# Side-chain replacements in a nanobody modelled against a TcmI family cyclase

An arginine on a helix, offering both a positive charge and a long flank for packing, marked this site on a *Streptomyces* TcmI family type II polyketide cyclase. All structures and binding outcomes described here were computed, and none was measured experimentally.

Target sequence: MEYQALMIRTIDPRHMDDVARIFAEHDRTTDLPRRIGVRRRELFEFHGLYLHLVESDVPFMDRLLEARKDPQFIEVDRKLDAFLRPYRDDTPTMAESRARSFYTWTG

Starting nanobody: QVQLVESGGGLVQVGGSLRLSCVVSGSVFDLYVMGWYRQAPGKRREMVADIKFYGNTRYAGSVKGRFTISRDNAKKTSYLQMNNVKPEDTGVYYCRLSGEEVYWGQGTQVTVSS

Numbering ran sequentially along each chain, without an antibody scheme. Of the nanobody's binding loops, CDR1 met that arginine, target Arg68, while CDR2 and CDR3 faced a largely acidic stretch from Ile74 to Glu96. Each step modified the parent, the best design so far, and replacements were kept only where stated.

## Step 1: Tyr54 to Leu, Arg58 to Val

These CDR2 replacements caused a large predicted loss. Tyr54 had rested against target Ile74, while Arg58 had touched target Pro86 and held Asp89 by a salt bridge and a backbone hydrogen bond. Valine could supply neither polar interaction, but no reliable pose emerged to suggest which replacement mattered.

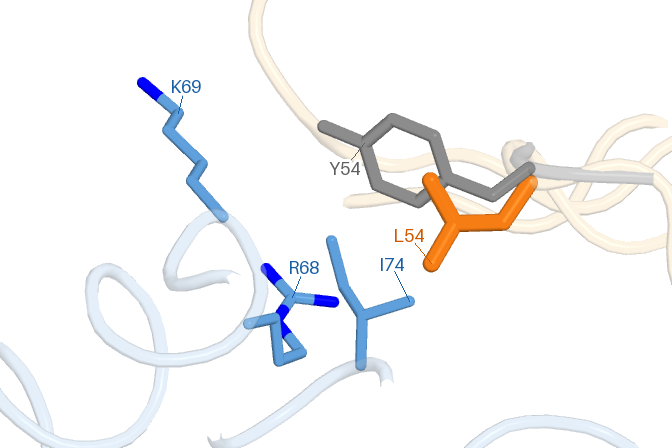
Tyr54 to Leu, overlaid on the parent's pose, with the old side chain gray, the new orange, and target Arg68, Lys69 and Ile74 blue. Dashes in these pictures mark polar contacts in a single prediction; the text follows the consensus of the predictions, so the two can differ.

## Step 2: Asp30 to Ser

Predicted binding was greatly reduced by serine at this CDR1 position. Asp30 had formed a salt bridge with target Arg68, and the variant could not be placed confidently. This parent probably depended on that charge pairing.

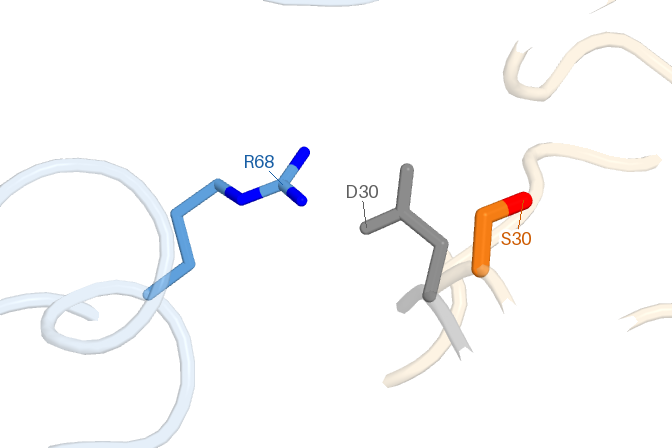
Asp30 to Ser beside target Arg68.

## Step 3: Leu31 to Ile, Arg58 to Thr

This pair gave a large predicted loss and an uncertain pose. Leu31, in CDR1, had lain against target Arg68 and Lys69. Isoleucine preserved its hydrophobic character, so the likelier cause was threonine's inability to form a salt bridge with target Asp89.

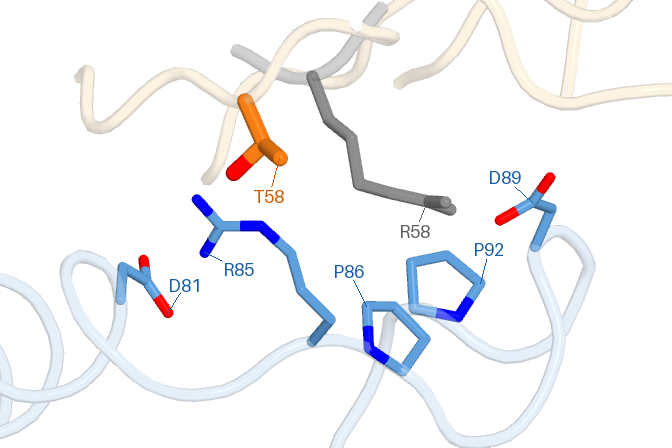
Arg58 to Thr near target Pro86 and Asp89.

## Step 4: Asp30 to Glu, Asp50 to Phe

Together these sharply reduced predicted binding, leaving no dependable pose. Glutamate kept the charge that paired with target Arg68 but lengthened its reach. Phenylalanine added bulk in CDR2, where Asp50 had only grazed target Asp89 and Pro92. Either could have spoiled the fit.

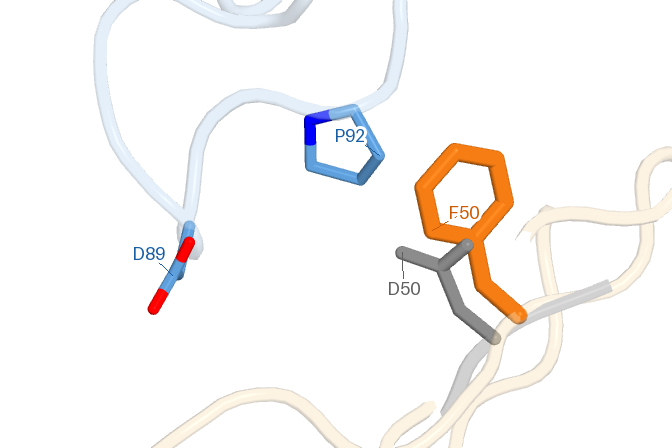
Asp50 to Phe near target Asp89 and Pro92.

## Step 5: Tyr54 to Glu, Ser98 to Asp

A large predicted loss followed these acidic replacements. Tyr54 had covered hydrophobic target Ile74, and Ser98, in CDR3, had skirted target Pro92, Thr93 and Glu96. Repulsion by the acidic surface was plausible, although the pose was too uncertain to show it.

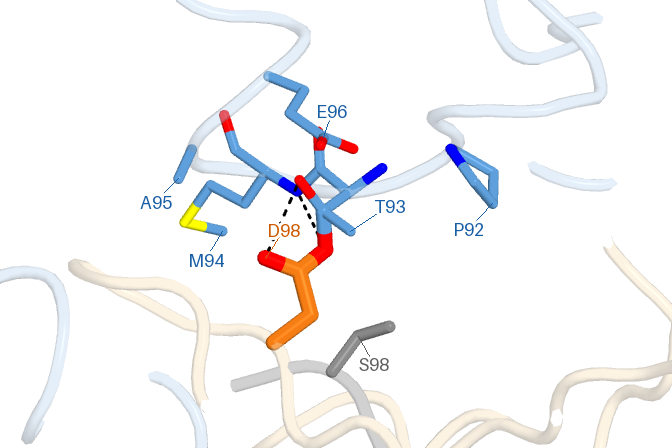
Ser98 to Asp near target Pro92, Thr93 and Glu96.

## Step 6: Asp30 to Lys, Tyr54 to Asp, Arg96 to Val, Ser98 to Glu

Predicted binding was heavily reduced, with no credible pose. In CDR3, Arg96 had bonded to the backbone of target Asp90 and paired with target Glu96. Valine could do neither, and the other replacements probably set like charges beside target Arg68 and Glu96 and an acid against Ile74.

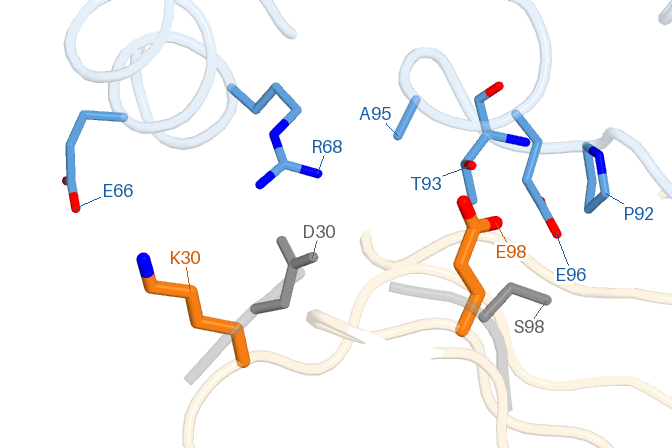
Ser98 to Glu and Asp30 to Lys, overlaid on the parent's pose, with target Arg68 and Glu96.

## Step 7: Arg96 to Lys

Lysine here produced a predicted loss. It retained the salt bridge to target Glu96 and the backbone bond to Asp90, but no longer packed against Asp90. Framework Tyr37 also lost its hydrogen bond to the backbone of target Asp89. Arginine's broad, flat end apparently contributed more than charge.

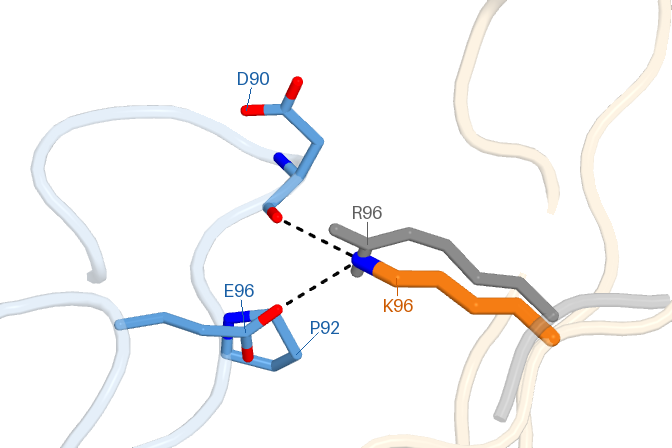
Arg96 to Lys with target Asp90, Pro92 and Glu96.

## Step 8: Leu31 to Ile, Lys52 to Arg, Asn56 to Leu, Glu100 to Asp

This set left predicted binding essentially unchanged. In CDR2, position 52 traded salt bridges with target Asp77 and Asp81 for a backbone bond to Pro92, and position 56 packed against target Asp81 instead of hydrogen bonding to it. Ile31 and Asp100 made no lasting contact. New packing, of Tyr32 on target Arg68 and Tyr54 on target Arg78, may have offset the losses.

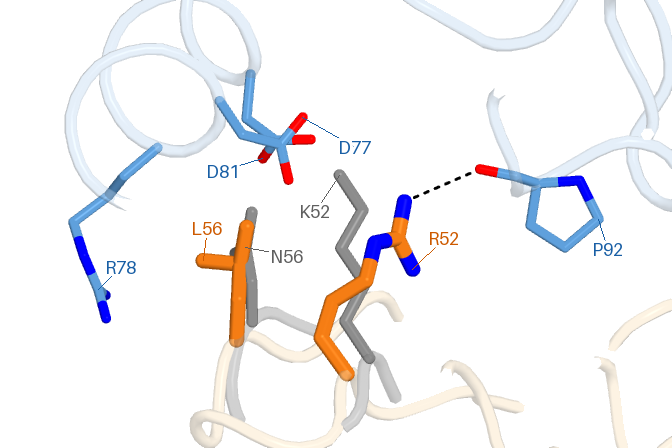
Lys52 to Arg and Asn56 to Leu with target Asp77, Asp81 and Pro92.

## Step 9: Leu31 to Phe

With phenylalanine here, predicted binding stayed about level. The ring touched target Lys69 but gave up leucine's contact with Arg68, while Ser98 gained a hydrogen bond to target Glu96. Position 31 seemed tolerant of different hydrophobic shapes.

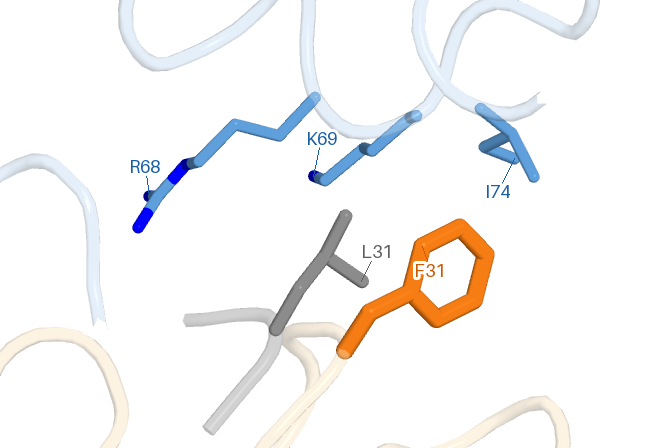
Leu31 to Phe near target Arg68 and Lys69.

## Step 10: Val33 to Tyr, Tyr54 to His

The pair improved predicted binding and was carried forward. Tyr33, in CDR1, lay on target Pro92 and Thr93 as valine had. His54 kept the contact with target Ile74, reached Arg78 and hydrogen bonded to Asp77, suggesting that a compact polar ring suited this mixed surface. Tyr32 also engaged target Arg68 and Asp77. Neither replacement was tested alone.

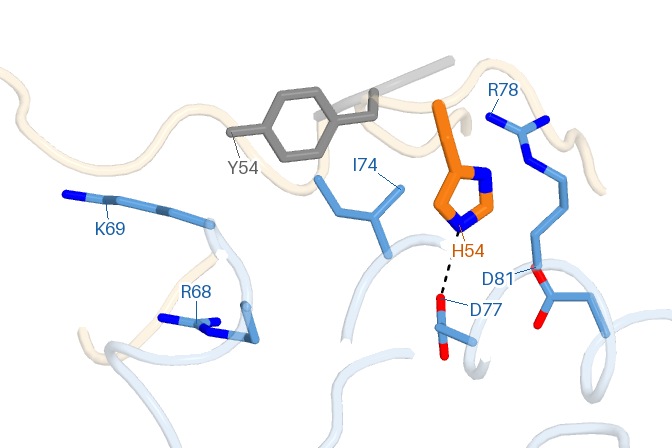
Tyr54 to His with target Ile74, Asp77 and Arg78.

## Step 11: Arg58 to Ile

This single replacement brought a large predicted loss, and the complex could not be modelled reliably. Isoleucine might have mimicked arginine's packing on target Pro86, but not its salt bridge and backbone bond with Asp89, which implied that those polar contacts anchored CDR2.

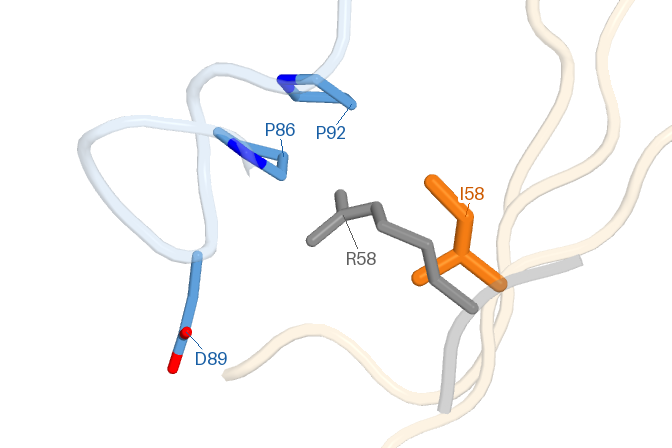
Arg58 to Ile near target Pro86 and Asp89.

## Step 12: Gly99 to Asp

Aspartate at this CDR3 position yielded a large predicted gain and joined the parent. Glycine had scarcely reached target Arg68, Thr93 and Ala95, whereas Asp99 formed a salt bridge with Arg68. Tyr32 gained packing on target Phe73 and Asp77, and Lys52 on target Asp81, so the charge pair may have seated the neighbouring loops more closely.

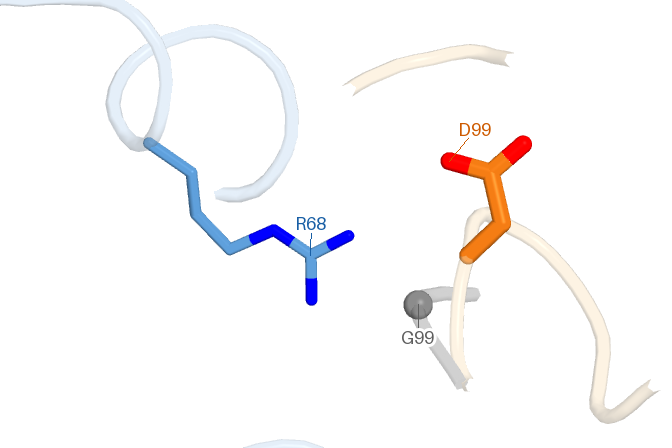
Gly99 to Asp beside target Arg68.

## Step 13: Phe29 to Met, Tyr32 to Asp, Arg58 to Ser, Asp99 to Asn

Predicted binding was greatly reduced, and no trustworthy pose remained. The set removed rings that had touched target Leu65 (Phe29) and target Arg68, Phe73 and Asp77 (Tyr32), along with charges paired to target Asp89 and Arg68. Their individual costs could not be separated.

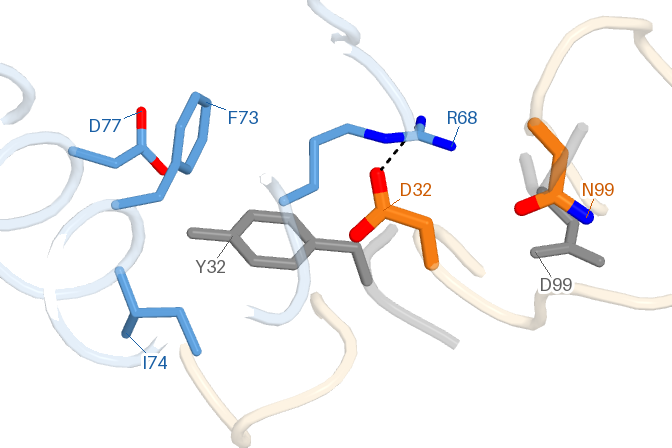
Tyr32 to Asp and Asp99 to Asn with target Arg68, Phe73 and Asp77.

## Step 14: Tyr33 to Thr

Threonine here led to a large predicted loss. It only brushed target Thr93, where tyrosine had covered Pro92 and Thr93. CDR1 also lost the Asp30 salt bridge and Tyr32 packing with target Arg68. Since similarly sized valine had made tyrosine's contacts, threonine's polarity may have mattered alongside its size.

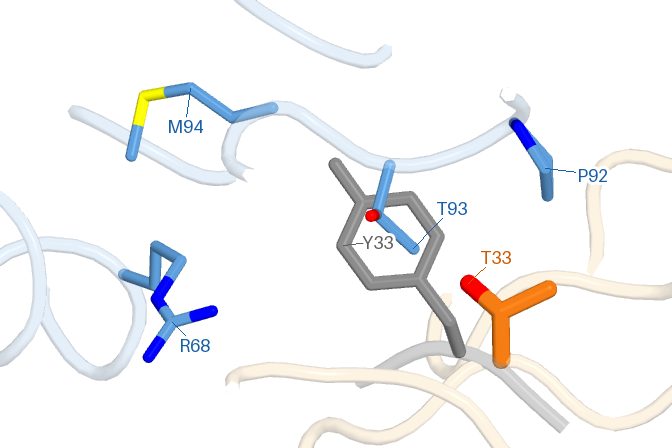
Tyr33 to Thr near target Pro92 and Thr93.

## Step 15: Phe53 to Trp

Enlarging this CDR2 ring made little difference to predicted binding. Phenylalanine had touched target Ile74; tryptophan instead lay against Arg68 and Phe73 and bonded to the Arg68 backbone. The Asp30 salt bridge and Tyr32 packing with that target arginine disappeared, perhaps cancelling the benefit.

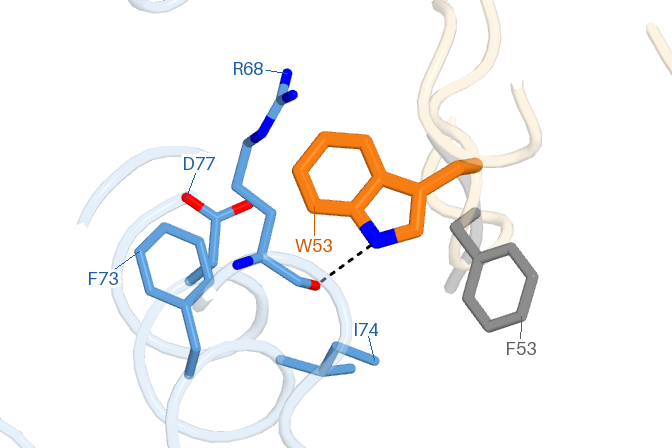
Phe53 to Trp with target Arg68, Phe73 and Ile74.

## Step 16: Ser98 to Phe

Predicted binding was sharply reduced by phenylalanine here. The ring packed against target Thr93, Ala95 and Glu96, where serine had made little contact. However, Asp99 lost its salt bridge to target Arg68, and Tyr32 its packing on target Phe73 and Asp77. The added bulk probably displaced more valuable interactions.

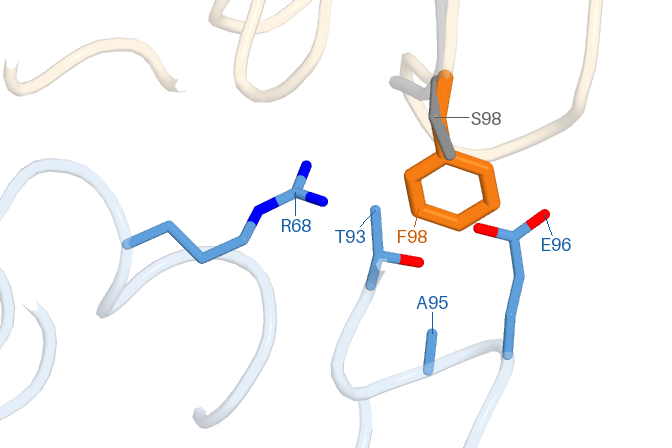
Ser98 to Phe with target Thr93, Ala95 and Glu96.

## Step 17: Phe29 to Asp, Asp30 to Trp, Phe53 to Ile, Glu100 to Thr

These replacements gave a predicted gain, and all were kept. Trp30 exchanged the salt bridge with target Arg68 for a bond to its backbone and packing across Arg68, Lys69 and Ile74. Ile53 still touched target Ile74, while positions 29 and 100 released target Leu65. Tyr37 and Arg96 regained backbone bonds to target Asp89 and Asp90, respectively. Asp99 may have made the charge at position 30 dispensable, although no single replacement could be credited.

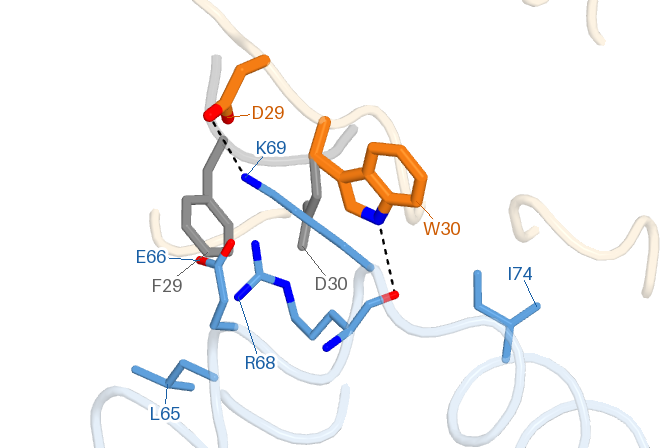
Asp30 to Trp and Phe29 to Asp with target Leu65, Arg68, Lys69 and Ile74.

## Step 18: Arg96 to Asn, Thr100 to Lys

This CDR3 pair resulted in a large predicted loss. Asn96 kept none of arginine's contacts with target Asp90 and Glu96. Lys100 reached target Leu65, where threonine had merely skimmed Arg68. As even lysine had fallen short at position 96, the shorter, neutral asparagine was the likelier cause.

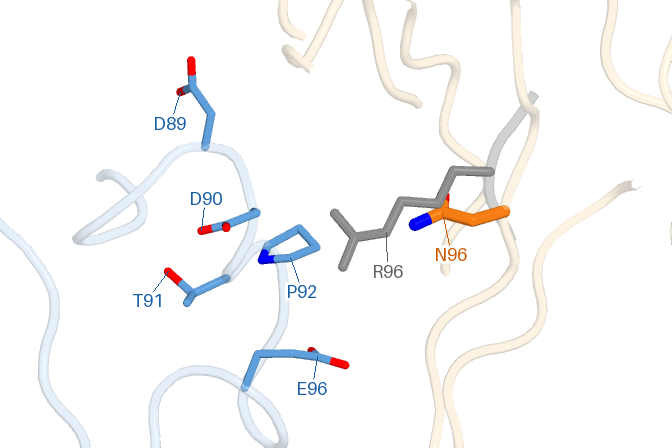
Arg96 to Asn near target Asp90 and Glu96.

## Step 19: Tyr32 to Trp, Arg58 to Tyr

These aromatic replacements strongly reduced predicted binding. Trp32 packed more widely on the target helix but lost tyrosine's hydrogen bond to Asp77. Tyr58 stayed on target Pro86 and bonded to Asp81, abandoning Asp89, while Tyr37 and Arg96 lost their bonds to the target backbone. Extra packing apparently did not compensate for these polar contacts.

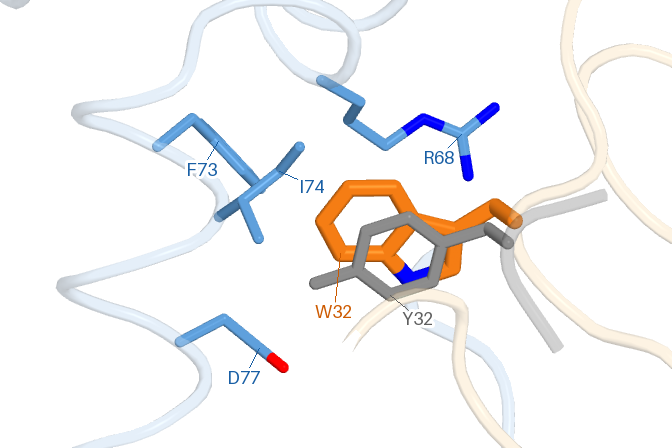
Tyr32 to Trp with target Arg68, Phe73, Ile74 and Asp77.

## The resulting design and the target's preferences

The best design arose in step 17 and included the replacements from steps 10 and 12. Its interface was modelled confidently, with a large predicted gain over the start.

Final nanobody: QVQLVESGGGLVQVGGSLRLSCVVSGSVDWLYYMGWYRQAPGKRREMVADIKIHGNTRYAGSVKGRFTISRDNAKKTSYLQMNNVKPEDTGVYYCRLSDTEVYWGQGTQVTVSS

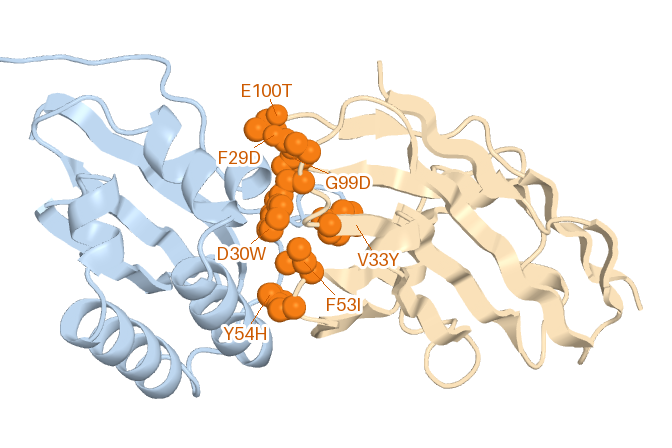
The final complex, with the target pale blue, the nanobody pale orange and side chains differing from the start as orange spheres.

On the helical side, the predictions favored an acid paired with target Arg68, supplied by Asp99, with aromatic packing from Trp30 and Tyr32. Hydrophobic Ile53 met target Ile74, the polar rings of Tyr32 and His54 bonded to target Asp77, and Lys52 paired with target Asp77 and Asp81.

Along the target loop, they favored arginine at binder positions 58 and 96, holding target Asp89, Asp90 and Glu96, and a packing side chain such as Tyr33 over target Pro92 and Thr93. Binder positions 31 and 53 tolerated varied hydrophobic residues. The changes to avoid were replacing either arginine, leaving target Arg68 without an acidic partner, a small polar residue at binder position 33, and bulk, or possibly negative charge, at position 98.